Researcher: An aspartate flanked by a valine and an isoleucine puts a charge in the middle of a hydrophobic strand on our target, a cystatin domain-containing protein. The binder is an antibody Fv, numbered sequentially along each chain.

Target: MAGGWNLKEISSKLPEDVEKGFKEVTQHLVGASYEPVLYAGSQVVAGFNYMIICKQILSDKDATEHLVKLVINVFNEKWSIVDIDEIV

Starting design: VH: EVQLVESGGGLVKPGGSLRLSCAASGFTFFFYIMHWVRQAPGKGLEWVSSINGLYGKIYYADSVKGRFTISRDNSGNSLFLQMNSLRVEDTAVYYCARSRIFDTEYSLSRNSFNWGQGTLVTVSS VL: QSVLTQTPSASGTPGQRVTISCSGSRSNIGAGFVYWFQQFPGAAPQLLIYRNNERASGVPARFSGSKSDTSASLAISGLRSEDEAHYYCAAYDDSSNSLVFGGGTKVTVL

The two are predicted to dock like this:
Amino acid sequence: MAGGWNLKEISSKLPEDVEKGFKEVTQHLVGASYEPVLYAGSQVVAGFNYMIICKQILSDKDATEHLVKLVINVFNEKWSIVDIDEIV
Amino acid sequence: EVQLVESGGGLVKPGGSLRLSCAASGFTFFFYIMHWVRQAPGKGLEWVSSINGLYGKIYYADSVKGRFTISRDNSGNSLFLQMNSLRVEDTAVYYCARSRIFDTEYSLSRNSFNWGQGTLVTVSS
Amino acid sequence: QSVLTQTPSASGTPGQRVTISCSGSRSNIGAGFVYWFQQFPGAAPQLLIYRNNERASGVPARFSGSKSDTSASLAISGLRSEDEAHYYCAAYDDSSNSLVFGGGTKVTVL
Repeated sequence: MAGGWNLKEISSKLPEDVEKGFKEVTQHLVGASYEPVLYAGSQVVAGFNYMIICKQILSDKDATEHLVKLVINVFNEKWSIVDIDEIV
Repeated sequence: EVQLVESGGGLVKPGGSLRLSCAASGFTFFFYIMHWVRQAPGKGLEWVSSINGLYGKIYYADSVKGRFTISRDNSGNSLFLQMNSLRVEDTAVYYCARSRIFDTEYSLSRNSFNWGQGTLVTVSS
Repeated sequence: QSVLTQTPSASGTPGQRVTISCSGSRSNIGAGFVYWFQQFPGAAPQLLIYRNNERASGVPARFSGSKSDTSASLAISGLRSEDEAHYYCAAYDDSSNSLVFGGGTKVTVL
């Protein structure tokens, strides 16, 4: 059962444990790099969800950039991607 | 708007080859799973192959494995299907389709699955 | 030979409610989300329902989807002649990493 989003700690810098999880889930993605821009908050679920706004830089000729919303989860010390959406 | 336009269908003899293309526009191609789905005349929909741009994963139906090759050109917003060793039972309209990799309550998008108009492949002597 | 099992046909008179069933397994409908597609003769399929019960843009409220365990259902309330079409359910299958379809249901408006 999901709780509400906790937005009280919005920051330009990821919490240390969230940063570790972010690197873990993004290291296996292909065709782009991801740079965190904003830590938006957390949500209690089975474990925790974290919402992160990222700059995505594609590995194409023009290094095309997008702003994306990334939601990641940690449960039993395992990190995974729940959602990734293009904002712009 | 999302547009998917297939091309490359035609008449070919058994054992021949065709290469299908799908030109995509109106969305960031990289983020989506691309599919080929076919429909034989008077029959239902049959999944053929998928390619996941985010993780780079490729999957094939058992009926086409080893004969068909899916590929994508992200810079050119194009999906391809190389069809070799064609058989009469491969006769179908071939649709290009896209779906979201993640289609959850967290998703911002209102449309999660889109189809092209299809291209006809006829395999006949 | 479809992975998902659909009723092959359904019919009703205008104004009636028609329900289409779609039966799957734990690895597909039980593990994820159900799509429904509408296909008119000679045309490509179109998205009708996603995420089990969400209507695609422009889809009338008389179409509704539901999911329970490993089965899904599409209901058409207030049936109209323009609803005469083939309807397909689909889902991802986690065990085969594939998109799987039902065999389709032909809806006839009497």

How do they meet?

Modeller: Every structure and outcome here is a computed prediction, untested by experiment. The heavy chain supplies the contacts. Its CDR-H3 loop lies along that aspartate, target Asp83, and its neighbours. CDR-H2 meets the target loop at Leu29 and Val30, while CDR-H1 covers a target patch including Gln56, Leu58, Val68 and Glu86.

Researcher: How would you describe the impact of heavy Ser107→Arg on binding?

Modeller: Strongly negative, the predictions say. This CDR-H3 serine hydrogen-bonds to target Asp83. Arginine might seem a natural partner for an aspartate, but the variant has no reliable modelled placement on the target. Its bulk may be hard to accommodate. The starting design remains the parent sequence.

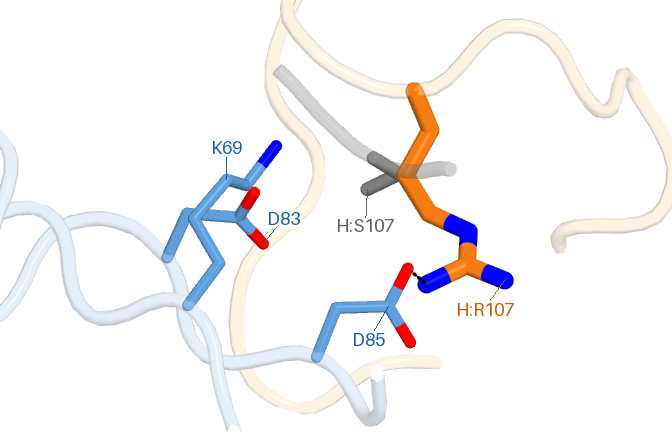
Heavy Ser107→Arg beside target Lys69, Asp83 and Asp85, with the old side chain gray, the new one orange and target residues blue. These views use one predicted model apiece and draw its polar contacts as dashes; a bond that most other predictions lack is treated as absent in the text.

Researcher: Does the heavy Tyr106→Glu variant enhance binding?

Modeller: No, it reduces predicted binding, so tyrosine stays. This CDR-H3 residue rests against target Trp5, Val82 and Asp83, hydrogen-bonds to Gln43 and Asn49, and makes a backbone hydrogen bond with Lys69. With glutamate, the arrangement of the complex is uncertain. A smaller, charged side chain probably cannot replace the ring's packing.

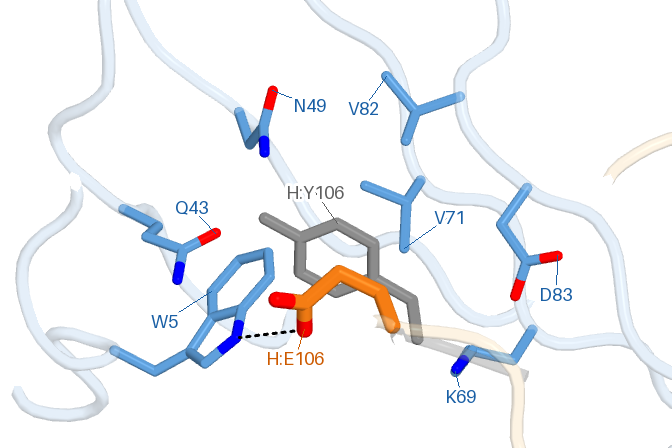
Heavy Tyr106→Glu among target residues including Trp5, Gln43, Asn49 and Val82.

Researcher: Would heavy Phe29→Met tighten or loosen the grip on the target?

Modeller: Tighten it, as modelled, and the edit joins the parent sequence. Neither residue at this CDR-H1 position touches the target consistently, though heavy Leu54 gains packing against target Ile84. An indirect adjustment of the loops is possible, but local contacts do not explain the gain.

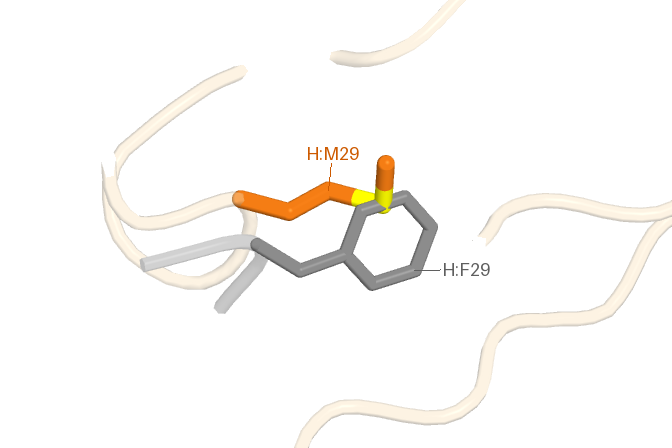
Heavy Phe29→Met, with no target residue near enough to draw.

Researcher: Would heavy Ser107→Glu be considered an affinity-maturing edit?

Modeller: No, predicted affinity stays about flat, and serine is retained. The serine now only grazes target Asp83. Glutamate brings a negative charge near target Asp83 and Asp85, and heavy Tyr106 loses its hydrogen bond to target Asn49. Both look unfavorable, so the contacts leave the neutral result unexplained.

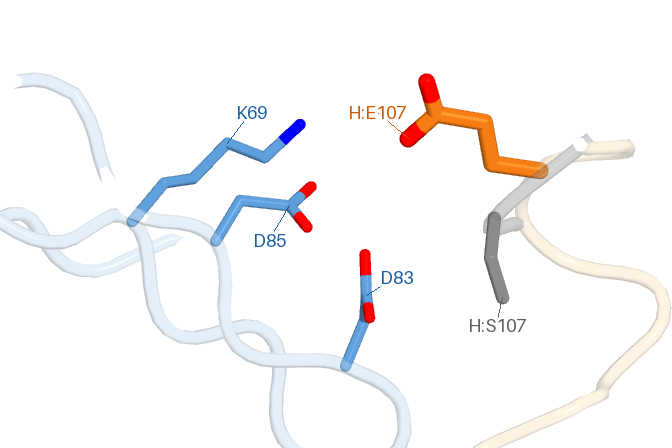
Heavy Ser107→Glu near target Lys69, Asp83 and Asp85.

Researcher: Is the heavy Gly53→Leu variant an improvement over the parent sequence?

Modeller: Yes, a large predicted improvement, and it is carried forward. Glycine and leucine alike only brush target Val30 from CDR-H2, and heavy Arg100 even loses its salt bridges to target Asp83 and Asp85. No new contact accounts for the gain. Replacing a flexible glycine may steady the loop in a useful shape.

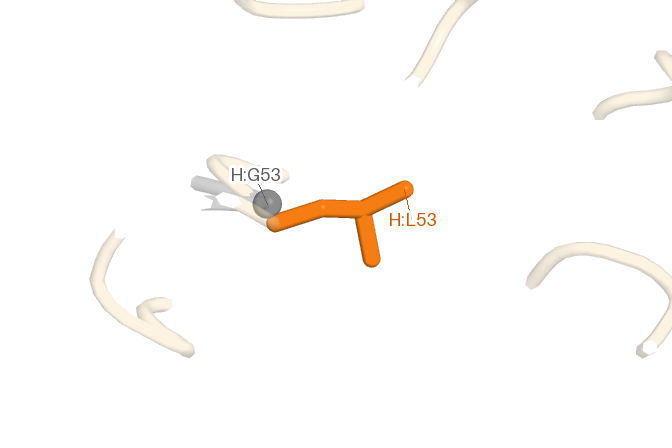
Heavy Gly53→Leu, with no target residue close enough to show.

Researcher: Tell me whether heavy Ser107→Asp improves affinity.

Modeller: No, computed affinity drops, so serine stays. Its faint contacts with target Lys69, Asp83 and Asp85 give way to no lasting contact. Heavy Arg100 regains both salt bridges, but heavy Tyr106 loses hydrogen bonds to target Asn49 and Lys69, and heavy Leu108 loses its backbone bond to target Asp85. Since glutamate is tolerated, charge alone is an unlikely cause. Aspartate may disturb the loop by holding that charge nearer the backbone.

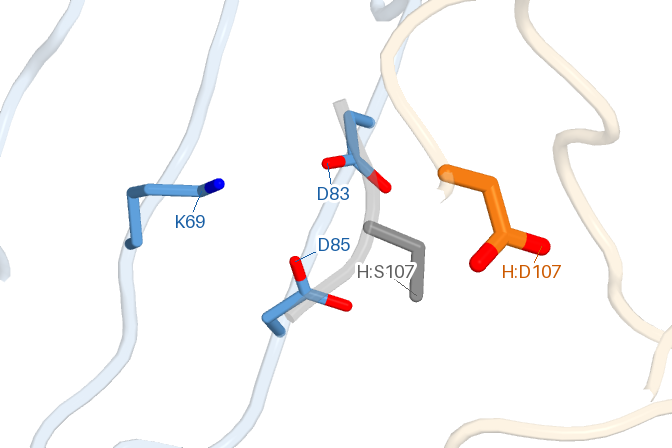
Heavy Ser107→Asp alongside target Lys69, Asp83 and Asp85.

Researcher: What impact does heavy Leu54→Trp have on binding?

Modeller: A very negative one is predicted, and leucine is kept. This CDR-H2 leucine nestles against target Leu29 and Ile84 while its backbone hydrogen-bonds to that of target Val30. Tryptophan yields no dependable bound structure, perhaps because its double ring is too large for the space.

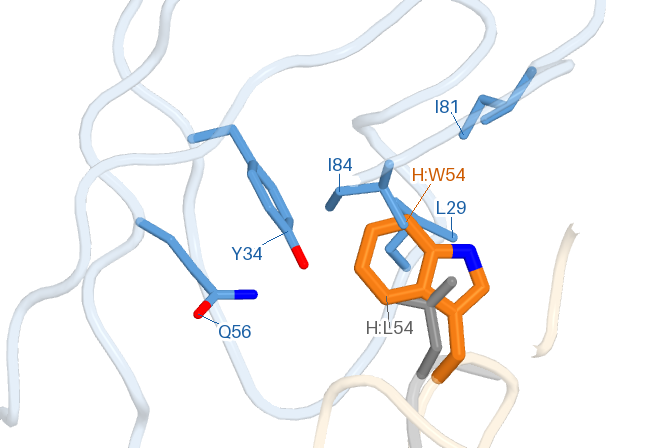
Heavy Leu54→Trp with target Leu29, Tyr34, Gln56, Ile81 and Ile84.

Researcher: Does heavy Leu54→Phe enhance binding?

Modeller: No, modelled binding weakens, and the parent sequence stands. Phenylalanine still touches target Leu29 and Ile84 and adds Ile81, but the backbone hydrogen bond with target Val30 disappears. I infer that a rigid ring gains packing at the expense of backbone pairing.

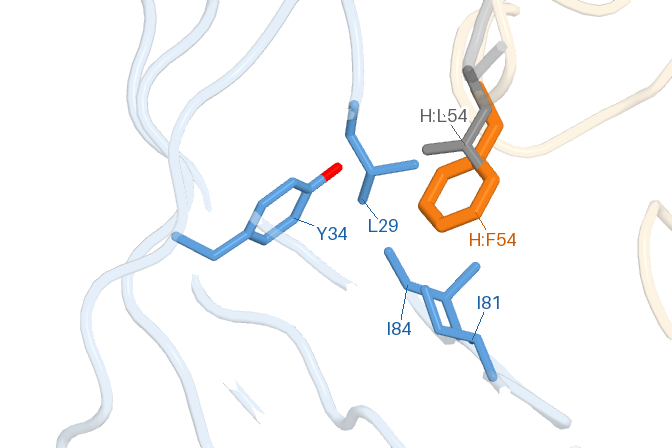
Heavy Leu54→Phe with target Leu29, Tyr34, Ile81 and Ile84.

Researcher: Would heavy Tyr106→Gly tighten or loosen the grip?

Modeller: Loosen it, by prediction, so the edit is dropped. Tyrosine lies against target Trp5, Gln43, Val82 and Asp83, with hydrogen bonds to Gln43, Asn49 and Lys69. Glycine maintains none of this, and a new contact between heavy Phe31 and target Ile84 does not compensate. Together with the glutamate variant, this suggests that the large aromatic side chain matters.

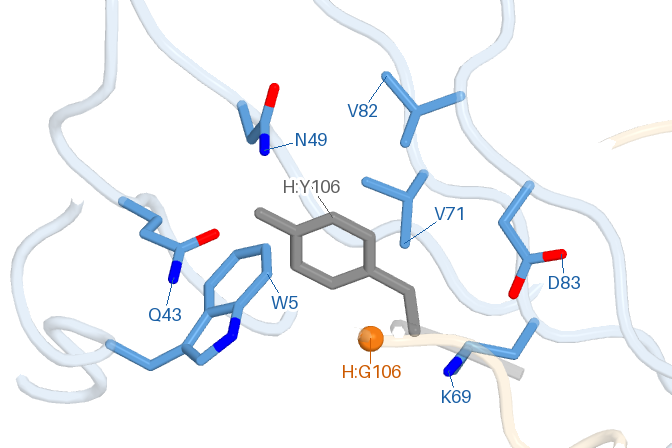
Heavy Tyr106→Gly among target residues including Trp5, Gln43, Lys69 and Asp83.

Researcher: Would heavy Phe31→Arg mature affinity?

Modeller: No, it sharply erodes predicted affinity, and phenylalanine remains. This CDR-H1 ring spans target Gln56, His66, Val68 and Glu86. Arginine hydrogen-bonds to target Gln56, touches Ile84 and forms a salt bridge with Glu86, but gives up His66 and Val68. Heavy Thr28 also loses its hydrogen bond to target Glu86. The new polar links apparently cannot repay the lost ring packing.

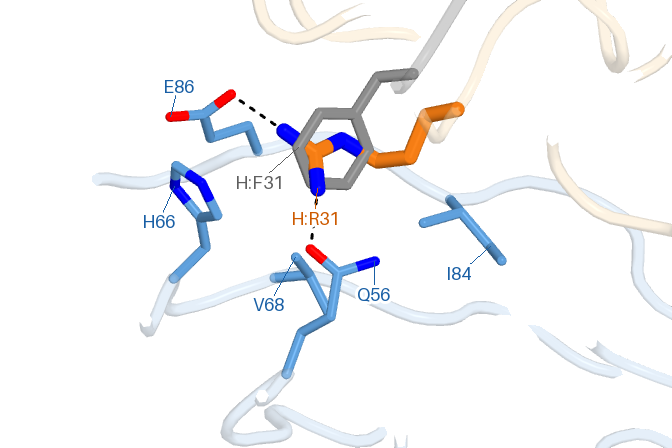
Heavy Phe31→Arg facing target Gln56, His66, Val68, Ile84 and Glu86.

Researcher: Is heavy Phe30→Met an improvement on the parent sequence?

Modeller: No, it is a predicted step backward and is not adopted. The CDR-H1 phenylalanine leans on target Gln56 and Leu58, whereas methionine meets only target Gly31. Among other shifts, heavy Phe31 loses target His66 and heavy Leu54 loses target Ile84. A broad ring probably covers this surface better than a slender chain.

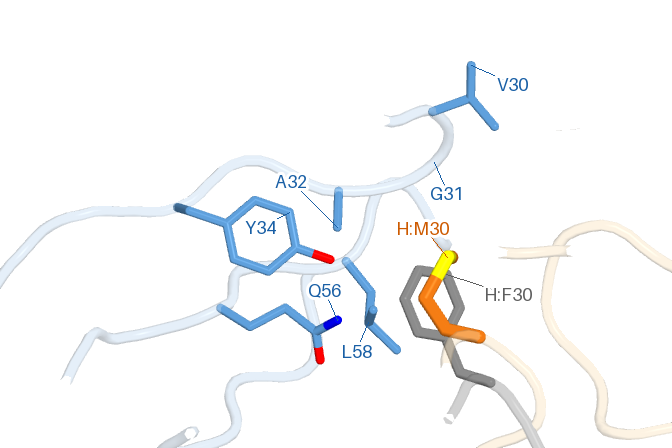
Heavy Phe30→Met near target residues including Gly31, Ala32, Gln56 and Leu58.

Researcher: Can you say whether heavy Gly56→Tyr improves affinity?

Modeller: Expected affinity falls steeply, so glycine stays. In CDR-H2 it only skims target Val30, while tyrosine presses against target Val30 and Gly31, and both heavy Arg100 salt bridges return. Those added contacts do not explain the loss. The loop may need a backbone shape that glycine adopts more easily.

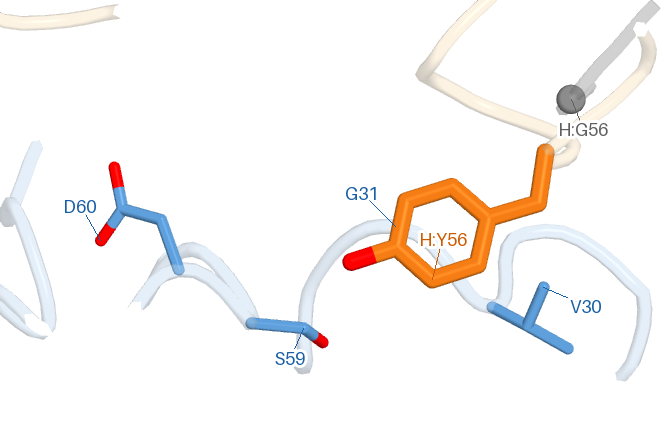
Heavy Gly56→Tyr beside target Val30, Gly31, Ser59 and Asp60.

Researcher: How would you describe the effect of heavy Leu54→Met?

Modeller: Positive, according to the predictions, and it enters the parent sequence. Methionine gives up leucine's contact with target Leu29, keeps Ile84, and pairs its backbone with target Gly31 as well as Val30. Heavy Phe30, Phe31 and Tyr55 gain packing with target Ala32, Ile84 and His28, respectively, although CDR-H3 loses some contacts. Unlike the aromatic replacements, a flexible, unbranched chain may fit while letting the backbones align.

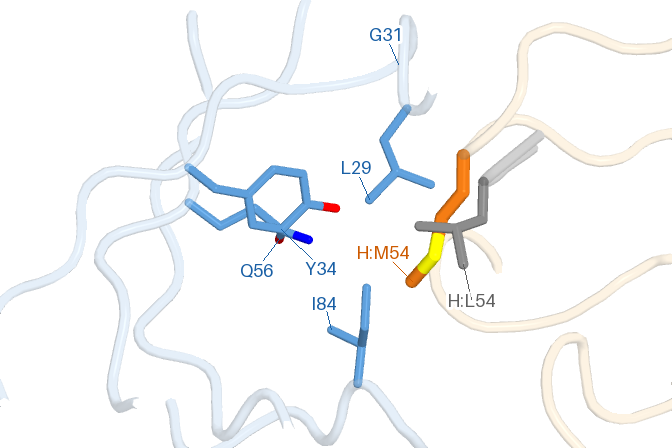
Heavy Leu54→Met with target Leu29, Gly31, Tyr34, Gln56 and Ile84.

Researcher: Does the heavy Tyr55→Leu variant strengthen binding?

Modeller: No, it reduces computed binding, and tyrosine is retained. This CDR-H2 ring sits against target His28 and Leu29, while leucine scarcely reaches target Leu29 and Val30. Heavy Met54 also loses its backbone bond with target Gly31. The ring may help hold the two loops together, a role that new polar contacts in CDR-H3 do not seem to replace.

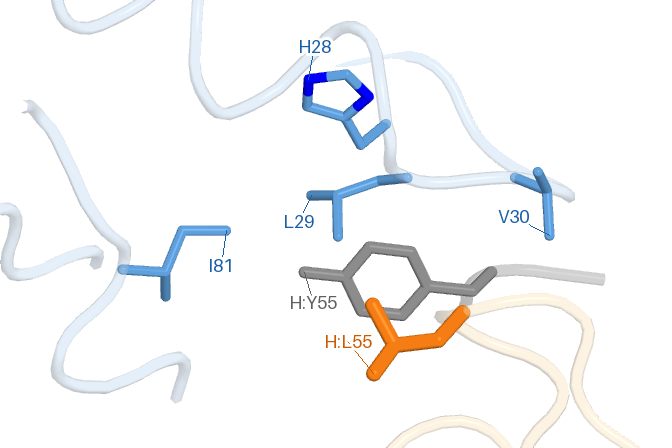
Heavy Tyr55→Leu next to target His28, Leu29, Val30 and Ile81.

Researcher: Would heavy Leu108→Arg make the grip tighter or looser?

Modeller: Neither, as modelled, so leucine stays. In the current parent sequence this CDR-H3 residue has no persistent contact with the target, and arginine makes none either, which probably explains the indifference.

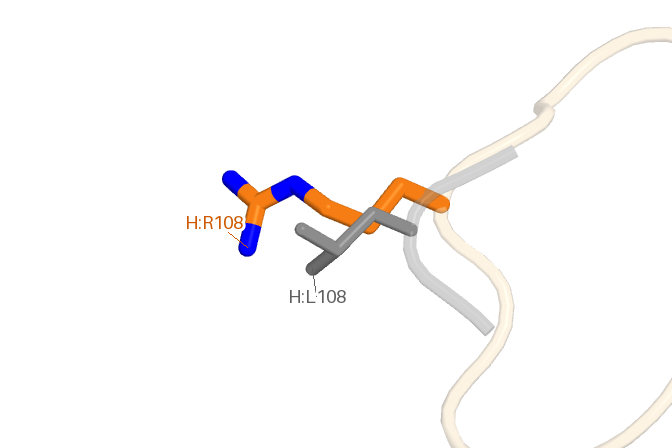
Heavy Leu108→Arg, with no target residue within drawing range.

Researcher: Would heavy Phe31→Pro count as affinity-maturing?

Modeller: No, predicted affinity erodes severely, and the edit is discarded. Phenylalanine now contacts target Gln56, His66, Val68, Ile84 and Glu86, and proline holds none of them. The binder shifts, losing the hydrogen bonds from heavy Thr28 to target Glu86 and from heavy Met54 to target Gly31. As with arginine, losing the ring is the likely cost, perhaps compounded by proline's constrained backbone.

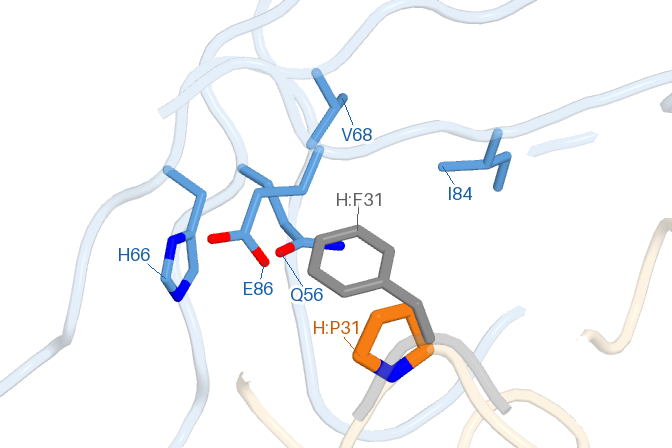
Heavy Phe31→Pro facing target Gln56, His66, Val68, Ile84 and Glu86.

Researcher: Which design comes out best overall?

Modeller: The one carrying heavy Phe29→Met, Gly53→Leu and Leu54→Met. It is predicted to be far better than the start, with a confidently modelled interface.

Final design: VH: EVQLVESGGGLVKPGGSLRLSCAASGFTMFFYIMHWVRQAPGKGLEWVSSINLMYGKIYYADSVKGRFTISRDNSGNSLFLQMNSLRVEDTAVYYCARSRIFDTEYSLSRNSFNWGQGTLVTVSS VL: QSVLTQTPSASGTPGQRVTISCSGSRSNIGAGFVYWFQQFPGAAPQLLIYRNNERASGVPARFSGSKSDTSASLAISGLRSEDEAHYYCAAYDDSSNSLVFGGGTKVTVL

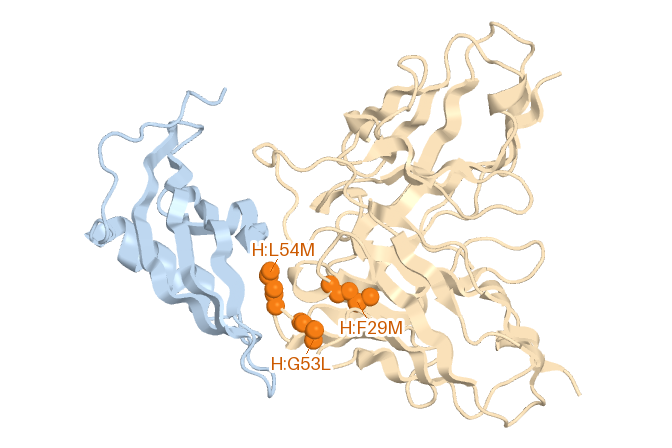
The whole final complex, with the target pale blue, the binder pale orange and side chains that differ from the start as orange spheres.

Researcher: What does this target want from a binder?

Modeller: The predictions favor aromatic packing together with backbone pairing. In CDR-H1, that means heavy Phe30 over target Gln56 and Leu58, heavy Phe31 across target His66, Val68 and Ile84, and a hydrogen bond from heavy Thr28 to target Glu86. In CDR-H2, they favor flexible, hydrophobic heavy Met54 pairing with the backbone of target Val30 and Gly31, followed by the ring of heavy Tyr55 and the small heavy Gly56. Heavy Met29 and Leu53 appear to help indirectly.

In CDR-H3, they favor the ring of heavy Tyr106, which ends up against target Val45 and Val82. Heavy Phe102 covers target Ile81, Asp83 and Ile84, though no variant tests it or heavy Thr28.

On the heavy chain, the predictions argue against removing the rings at 30, 31, 55 or 106, adding rings at 54 or 56, and placing arginine or aspartate at 107. Despite the target's acidic strand, salt bridges are a poor guide here: several variants gain them and still lose predicted affinity.